# Mutating a minibinder against glutathione gamma-glutamylcysteinyltransferase

The target is glutathione gamma-glutamylcysteinyltransferase from Eleutherozoa.

Target sequence: MAVERVRDKIPLISPEGQRMLGEASAKQTLLLRLFKEQENNTFCGIHSSALIMSAKCLGQKYPDPSEQAKCTLDEAPYTEGNMFSFEETKGALDFVSCDTQGATMDEIYGLLCAHAFTVQKVHVNVSTVKEFRTLASEALSHACSQKGVIVNYDEYDLGQDDFVHGHFSVLAAYHEITDRFLLLDTWFNTVDCWVNAEDLFRCMNTFDKDADKYRGFMIVG

Starting binder: QKEGYRLVVPAVIDSRGDPRYAATNYLVLDPDGSVVAYARVRPGESLTESQRRLLQQYFPDVP

The predicted pose of the binder on its target:
């Protein structure tokens, strides 16, 4: 059965994408400032985790939004490159396995829990787009606490790459009028974009053979 | 420099064999041979300030 790829995305860098960012009240300012693409092809889950963990830690250090705008991003305690310096990471993941095979959503959940973050993990085959929209948009409205949303989905089906399938990225904002989440895509040379909640949910509603489970999302929080 | 730590710089091709993702990999190994830090740089690019700072925590002479 052919899966219809998502075409209706609004690039963040476009005039409309920027206007939507200005209109969105639910957005994660520190995450937007921290964001950069992944380094290692198979570290999208680790990279997404480091972004969210760092945004949350900086948000706790600088709880006033005006202070968050001024903070030095060099103080981010977690990066893709330093993750394996932590005993918590080494207890949850194997570097060689991640470097050769990547990590599943369960493994990334375990990583976040090992670092003592509160995580709600949802496999979308047992969820609804309404539950996704509600949980994710509510999390993104907590800008001071820097609650995070990590999505695990099919990158090819989302139309972001012609070869990559299983992928992790982060959501940074929700635009209620258009029902779109801002996807900050960790893959190389991709366009960060506003994606309709139903389209994104459909791309999460895909089976991950390596995990023997459907994909989904995590609220870090 | 931390005693017993090593910096290894292998060339890396994507596990799928896709040369678009070829890279220079800077690996920091602890005395047990476990990776504790790394930076991955594509051809024609330099270490970013963040990557350099990370490697310099272990090897201050990294340019």
């Amino acid at each position: 059965m052919a899966v219809e790829r998502v075409r209706d995305k609004i690039p963040l860098i476009s005039p409309e994408g920027q206007r939507m960012l200005g209109e969105a009240s639910a957005k994660q300012t520190l995450l937007l400032r921290l964001f950069k693409e992944q380094e290692n092809n198979t570290f999208c889950g680790i990279h997404s985790s480091a972004l969210i963990m760092s945004a949350k830690c900086l948000g706790q250090k600088y709880p006033d939004p005006s202070e968050q705008a001024k903070c030095t991003l060099d103080e981010a305690p977690y990066t893709e490159g330093n993750m394996f310096s932590f005993e918590e990471t080494k207890g949850a993941l194997d570097f060689v396995s991640c470097d050769t095979q990547g990590a599943t959503m369960d493994e990334i959940y375990g990583l976040l829990c090992a670092h003592a973050f509160t995580v709600q993990k949802v496999h979308v085959n047992v969820s609804t787009v309404k539950e996704f929209r509600t949980l994710a948009s509510e999390a993104l409205s907590h800008a001071c606490s820097q609650k995070g949303v990590i999505v695990n989905y099919d990158e090819y089906d989302l139309g972001q790459d012609d070869f990559v399938h299983g992928h992790f990225s982060v959501l940074a904002a929700y635009h209620e009028i258009t029902d779109r989440f801002l996807l900050l895509d960790t893959w190389f040379n991709t366009v960060d974009c506003w994606v309709n909640a139903e389209d994104l949910f459909r791309c999460m509603n895909t089976f991950d053979k390596d995990a023997d489970k459907y994909r989904g999302f995590m609220i870090v929080g | 420099q931390k005693e017993g730590y090593r910096l290894v710089v292998p060339a890396v091709i994507d596990s799928r064999g896709d040369p678009r993702y070829a890279a220079t990999n800077y690996l920091v190994l602890d005395p047990d041979g476990s990776v504790v830090a790394y930076a991955r740089v594509r051809p024609g690019e330099s270490l970013t300030e963040s990557q350099r700072r990370l490697l310099q925590q272990y090897f201050p002479d990294v340019p």

All structures and binding effects described here come from computer prediction, not laboratory measurement.

## The strands and the helix

Trial 1. Does a binder carrying Leu27Tyr, Val35Tyr, Ala37His and Tyr38Lys improve on the template, our best design so far?

Prediction: No, it is a large step backward. In the template, Tyr38 on the binder's third strand rests against the target's Asn40, Phe43, Glu80, Gly81 and Phe95 and hydrogen-bonds to Glu80. Binder Val35 also leans on Phe95. The variant has no reliable placement. Losing the aromatic ring is a plausible cause, though the three enlarged side chains could also crowd the interface.

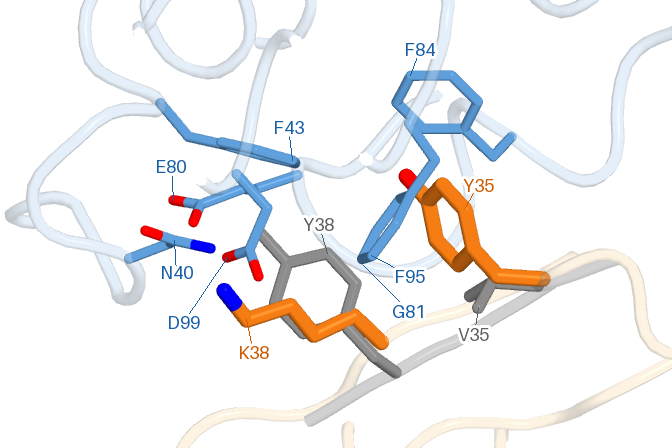
Tyr38Lys and Val35Tyr overlaid on the template's pose near target Asn40, Glu80 and Phe95, with old side chains gray, new ones orange and target residues blue. Dashes in these pictures mark polar contacts in a single prediction; some don't hold up in repeat predictions, and the text doesn't count them.

Trial 2. Are Arg40Leu, Arg42Val, Arg53Lys and Leu54Ser together positive, negative or null for affinity?

Prediction: Strongly negative, most likely. The binder's Arg40 and Arg53 form salt bridges with target Asp99 and Asp74, while its Arg42 lies against target Phe188 and its Leu54 against Gly81 and Asn82. Leucine cannot replace a salt bridge, and valine and serine have less reach. These losses may together explain why no convincing complex emerges.

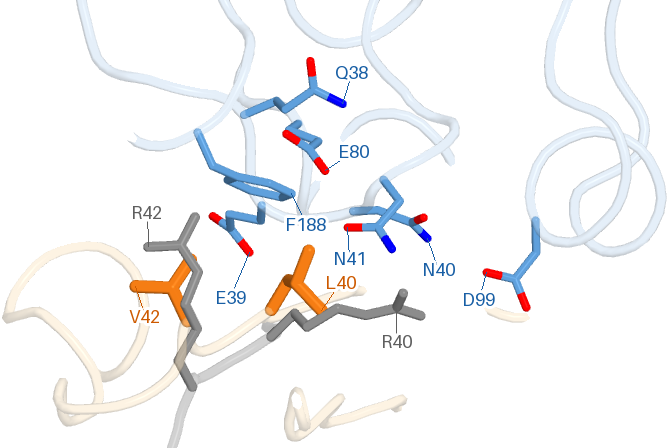
Arg40Leu and Arg42Val on the template's pose, near target Glu39, Asp99 and Phe188.

Trial 3. Does pairing Tyr26Trp with Gln56Arg raise, lower or preserve binding?

Prediction: It lowers it sharply. Neither binder position, on the second strand and the helix respectively, touches the target consistently, yet the variant cannot be placed with confidence. The contacts offer no explanation.

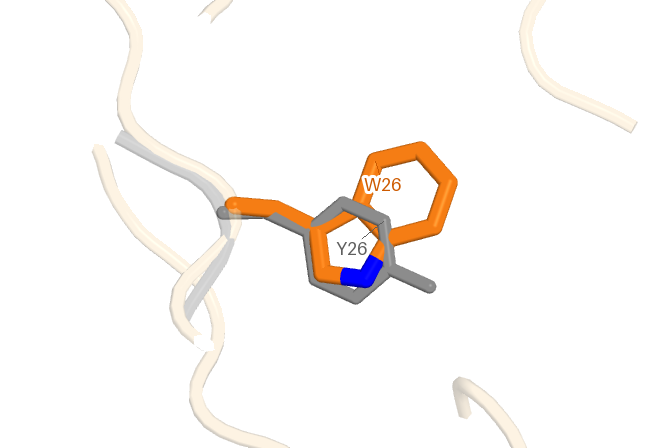
Tyr26Trp, with no target residue near enough to draw.

Trial 4. What is the call on Asp14Asn, Ser15His, Val36Leu and Leu54Thr: keep, cut or indifferent?

Prediction: Cut; binding worsens greatly. Binder residue 14 loses its hydrogen bond to target Asn41, which the new His15 only grazes. Leu36 retains the backbone hydrogen bond to target Ser85 but not valine's packing there, and Thr54 reaches target Asn82 but no longer Gly81. Several small losses may add up, despite new packing between binder Gln51 and target Glu39.

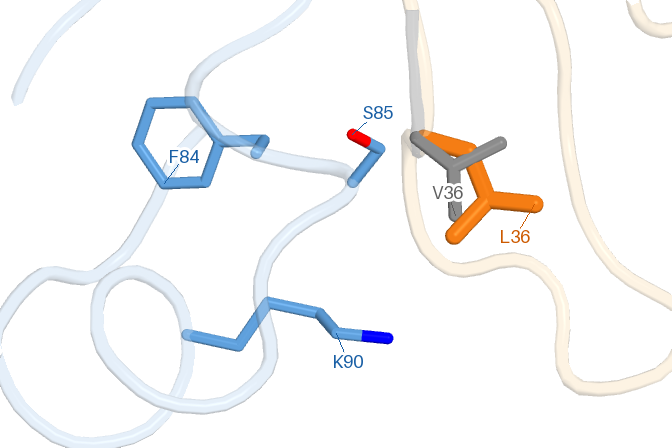
Val36Leu beside target Phe84, Ser85 and Lys90.

Trial 5. Do Arg20Ile, Leu27Phe, Val36Leu and Ser50Asp improve or worsen binding?

Prediction: They worsen it considerably. In the template, binder Arg20 rests on target Phe163, while Leu27 and Ser50 brush the target's Phe95 and Lys36. The variant finds no dependable pose. Val36Leu has now appeared in two poor variants, but never alone.

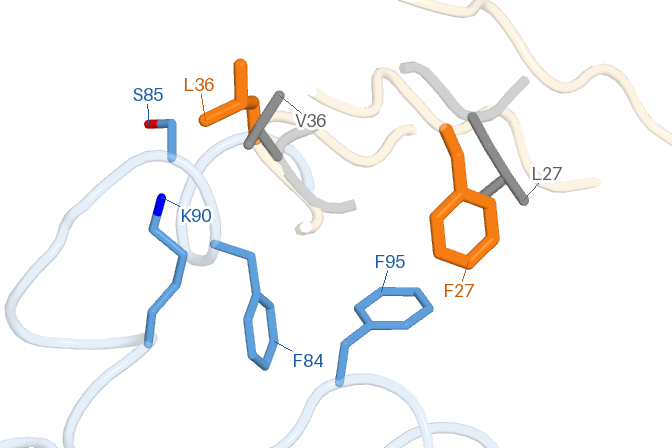
Val36Leu and Leu27Phe on the template's pose, near target Ser85 and Phe95.

Trial 6. True or false: relative to the template, Tyr38Phe with Ala39Asp favors binding?

Prediction: False; the pair disfavors it. The binder shifts to a different pose, with Phe38 against target Leu12 and Leu32 and Asp39 against target Ile13. Phenylalanine lacks the hydroxyl that lets tyrosine bond to polar groups, and in the original pose aspartate would bring negative charge near target Glu39. Either could drive the move.

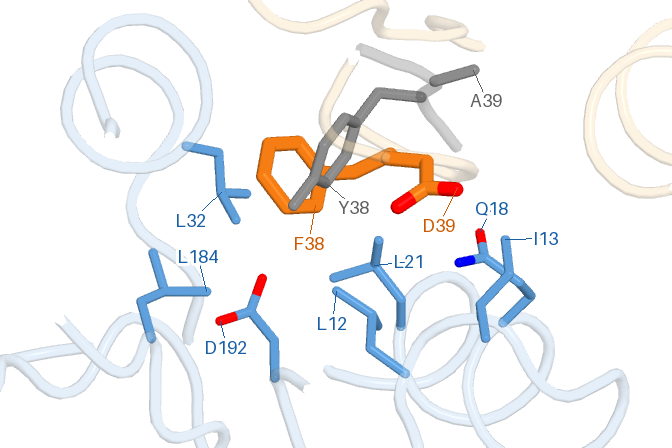
Tyr38Phe and Ala39Asp near target Leu12, Ile13 and Leu32, with the template overlaid on the variant's pose.

## The loops and nearby strands

Trial 7. Is the variant with Ala11Pro and Pro60Asp an improvement over the template?

Prediction: No, it is much worse. Neither binder position has a lasting target contact before or after. Proline cannot donate a backbone hydrogen bond and might disturb the first strand, but that is a guess about folding.

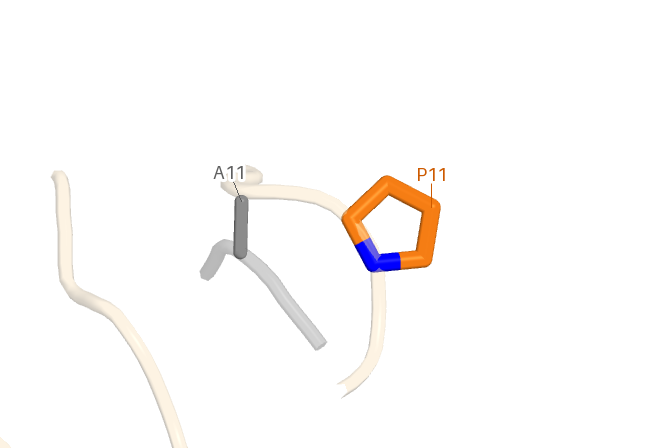
Ala11Pro, with no target residue within drawing range.

Trial 8. How do Tyr21Ile, Arg42Glu, Gln51Asn and Arg53Tyr rate for affinity: positive, negative or null?

Prediction: Very negative, most likely. The binder's loop residue Tyr21 nestles against target Asn41, Trp187 and Phe188, and its Gln51 hydrogen-bonds to target Glu39. The mutations shrink both and remove two positive charges, including the partner of target Asp74. No credible pose remains, and the blame cannot be divided.

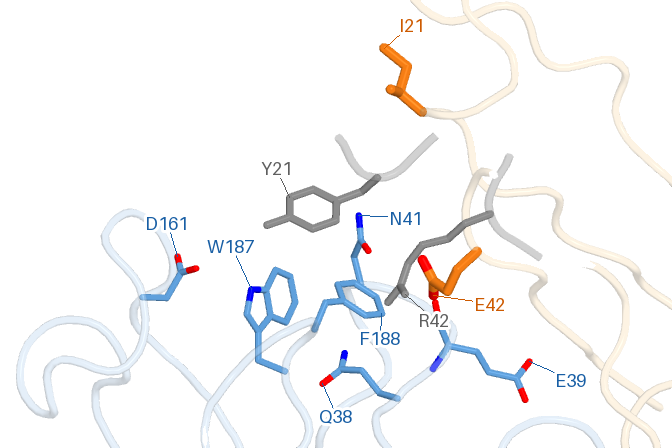
Tyr21Ile and Arg42Glu on the template's pose, near target Asn41, Trp187 and Phe188.

Trial 9. Is binding raised, lowered or preserved by Asp14Thr, Tyr21Asn, Tyr38Val and Arg53Tyr?

Prediction: It is lowered steeply. Both of the binder's interface tyrosines give way to small side chains, and position 53 again loses its charge. Reduced packing and a missing salt bridge could account for the uncertain placement.

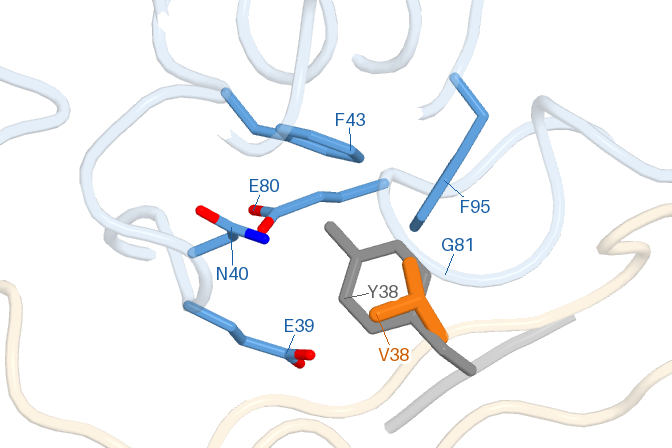
Tyr38Val among target Asn40, Phe43, Glu80, Gly81 and Phe95.

Trial 10. Keep, cut or indifferent on Pro10Lys with Asn25Asp?

Prediction: Keep; binding improves. Lys10, on the binder's first strand, makes no regular target contact, and Asp25 on the second sits near target Asp99, normally an unfavorable pairing. The gains appear elsewhere: binder Leu27 settles onto target Phe95, and binder Asp30 forms a salt bridge with target Lys90. The binder's Tyr38 gains a hydrogen bond to target Asn40 as its Arg40 loses one. The effect seems indirect, and both mutations enter the template.

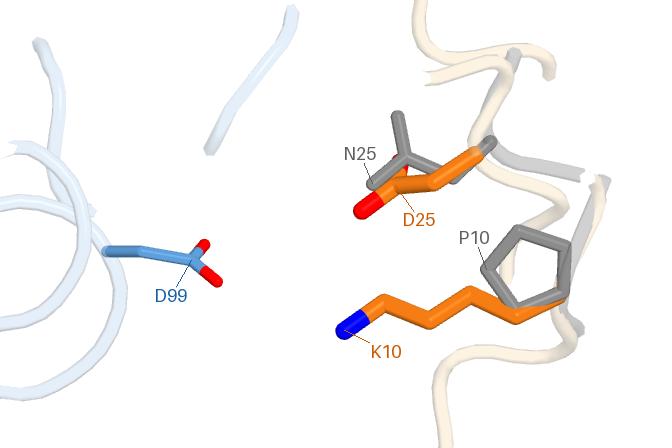
Asn25Asp and Pro10Lys, with target Asp99.

## Strand 3 and its flanks

Trial 11. Does Tyr38Trp with Ala39Leu improve or worsen binding?

Prediction: It worsens it badly. The template's Tyr38 fits against target Asn40, Phe43, Gly81 and Phe95, while its Ala39 just skims target Glu39. Both replacements are bulkier, and the lack of a trustworthy pose suggests there may be little spare room here.

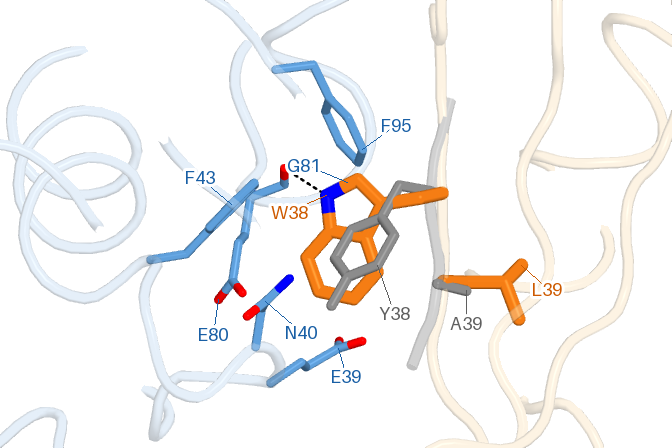
Tyr38Trp and Ala39Leu near target Glu39, Asn40, Gly81 and Phe95.

Trial 12. True or false: Arg20Glu with Ala39Asn would favor binding over the template?

Prediction: False; it would disfavor binding. In this template, binder Arg20 pairs with target Asp161 and lies against target Phe188, and Glu20 does neither. Asn39 remains marginal, while binder Arg42 loses a hydrogen bond to the backbone of target Glu39. Reversing a charge beside an aspartate plausibly contributes.

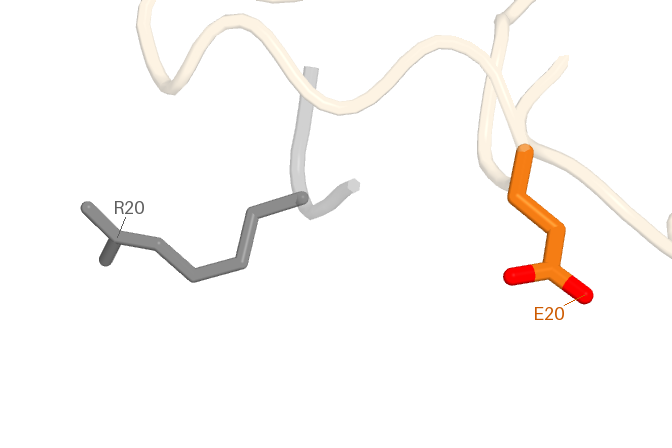
Arg20Glu, with the template overlaid on the variant's pose and no target residue close enough to show.

Trial 13. Do Asp30Thr and Ala39Val make a better binder than the template?

Prediction: No, they are a step backward. Neutral threonine gives up the salt bridge from binder loop position 30 to target Lys90, and Val39 adds no appreciable contact. Binder Lys10 gains a salt bridge with target Asp99, apparently too little to compensate.

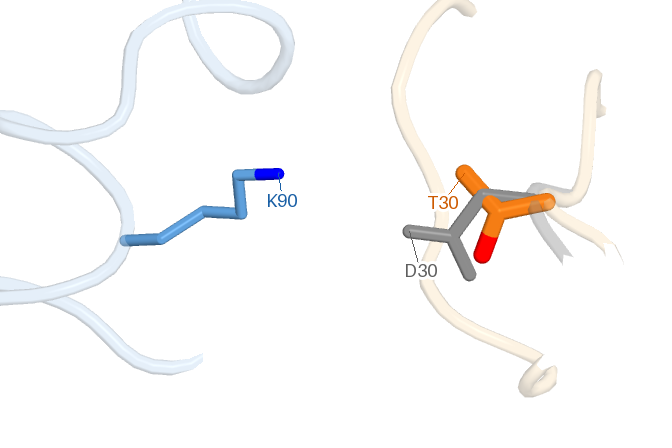
Asp30Thr beside target Lys90.

Trial 14. Is Ala39Tyr with Arg53Tyr positive, negative or null for affinity?

Prediction: Heavily negative, most likely. One mutation puts a large ring where the binder's alanine scarcely meets target Glu39, and the other removes the charge that pairs with target Asp74. No well-defined complex results. Every replacement tried at position 39 has accompanied a predicted decline, though always with another mutation.

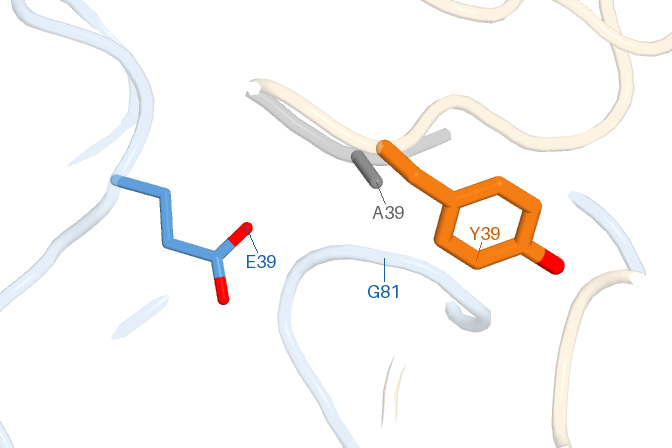
Ala39Tyr near target Glu39 and Gly81.

## The helix and surrounding loops

Trial 15. Do Ser15Arg, Ala22Asp, Glu49Asp and Gln56Arg raise, lower or preserve binding?

Prediction: They raise it. In the binder's loops, Arg15 only brushes target Thr100 and Asp22 has no persistent contact, nor do Asp49 and Arg56 on its helix. Binder Arg53 adds packing to its salt bridge with target Asp74, but the contacts explain little else. Gln56Arg also appeared in trial 3, so either Tyr26Trp was the problem there or context matters. All four mutations join the template.

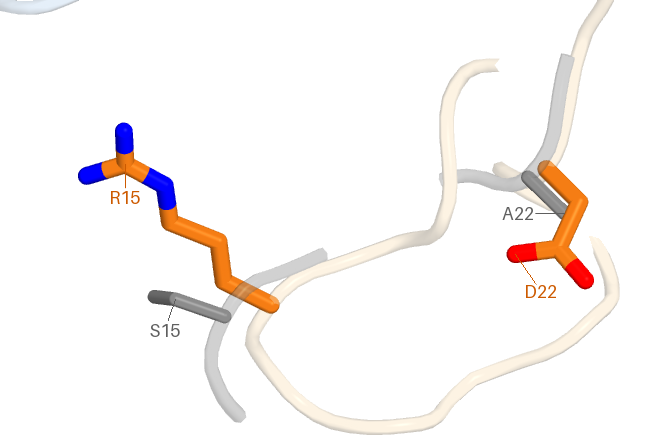
Ser15Arg and Ala22Asp, with no target residue close enough to appear.

Trial 16. What about Tyr38Gly, Arg42Ile, Arg53Asn and Leu54Asp: keep, cut or indifferent?

Prediction: Cut; binding falls a long way. Glycine removes the binder's central ring, and isoleucine cannot reproduce Arg42's side-chain hydrogen bonding near target Glu39 and Asn41. The helix loses its charge opposite target Asp74 and its nonpolar contact with target Gly81 and Asn82. Together, these changes probably explain the absence of a reliable pose.

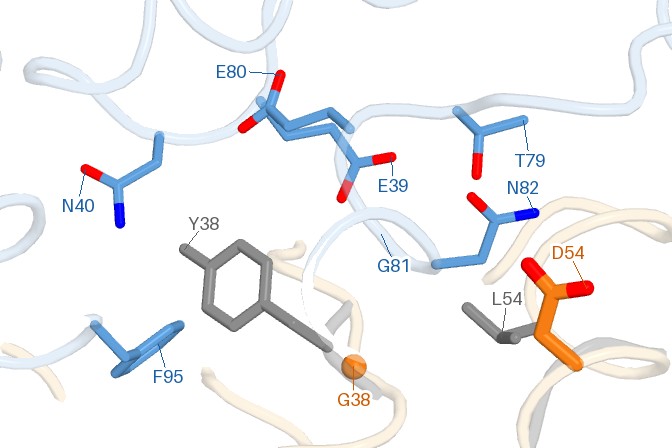
Tyr38Gly and Leu54Asp on the template's pose, near target Asn40, Gly81, Asn82 and Phe95.

## What this target wants

The best design comes from trial 15 and carries Pro10Lys, Ser15Arg, Ala22Asp, Asn25Asp, Glu49Asp and Gln56Arg. It is predicted to bind better than the starting binder, with a confidently modelled interface.

Final binder: QKEGYRLVVKAVIDRRGDPRYDATDYLVLDPDGSVVAYARVRPGESLTDSQRRLLRQYFPDVP

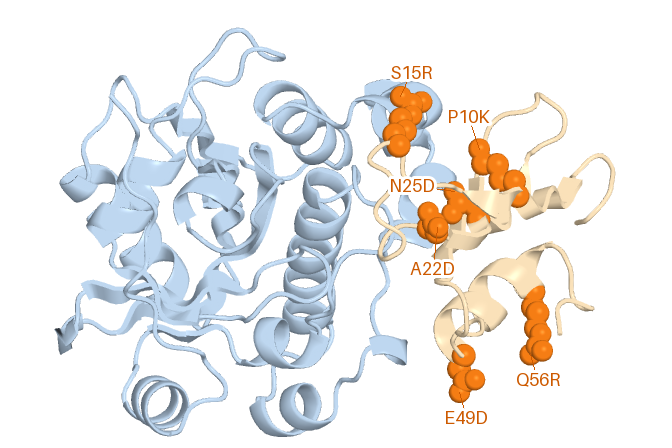
The final complex, with the target pale blue, the binder pale orange and side chains that differ from the start as orange spheres.

The predictions favor a third strand that makes backbone hydrogen bonds from binder Val36 and Tyr38 to target Ser85 and Gly81. They favor tyrosine at binder position 38, against target Asn40 and Phe95, and at 21, against target Trp187 and Phe188. Nonpolar Leu27 and Val35 on the binder cover target Phe95, while its Leu54 meets target Gly81 and Asn82.

Around that core, the predictions favor arginines at binder positions 40 and 53 for target Asp99 and Asp74. They also favor long hydrogen-bond donors, binder Arg42 and Gln51, near target Glu39. Binder Arg20 and Asp30 look worth retaining, although their salt bridges are not evident in the final model.

The changes to avoid, by these predictions, are replacing the interface tyrosines, stripping the arginines' charge and enlarging binder Ala39. Because mutations always came in groups, each preference is an inference. Both predicted gains came from positions with little or no target contact, but so did some large losses, so even those positions deserve care.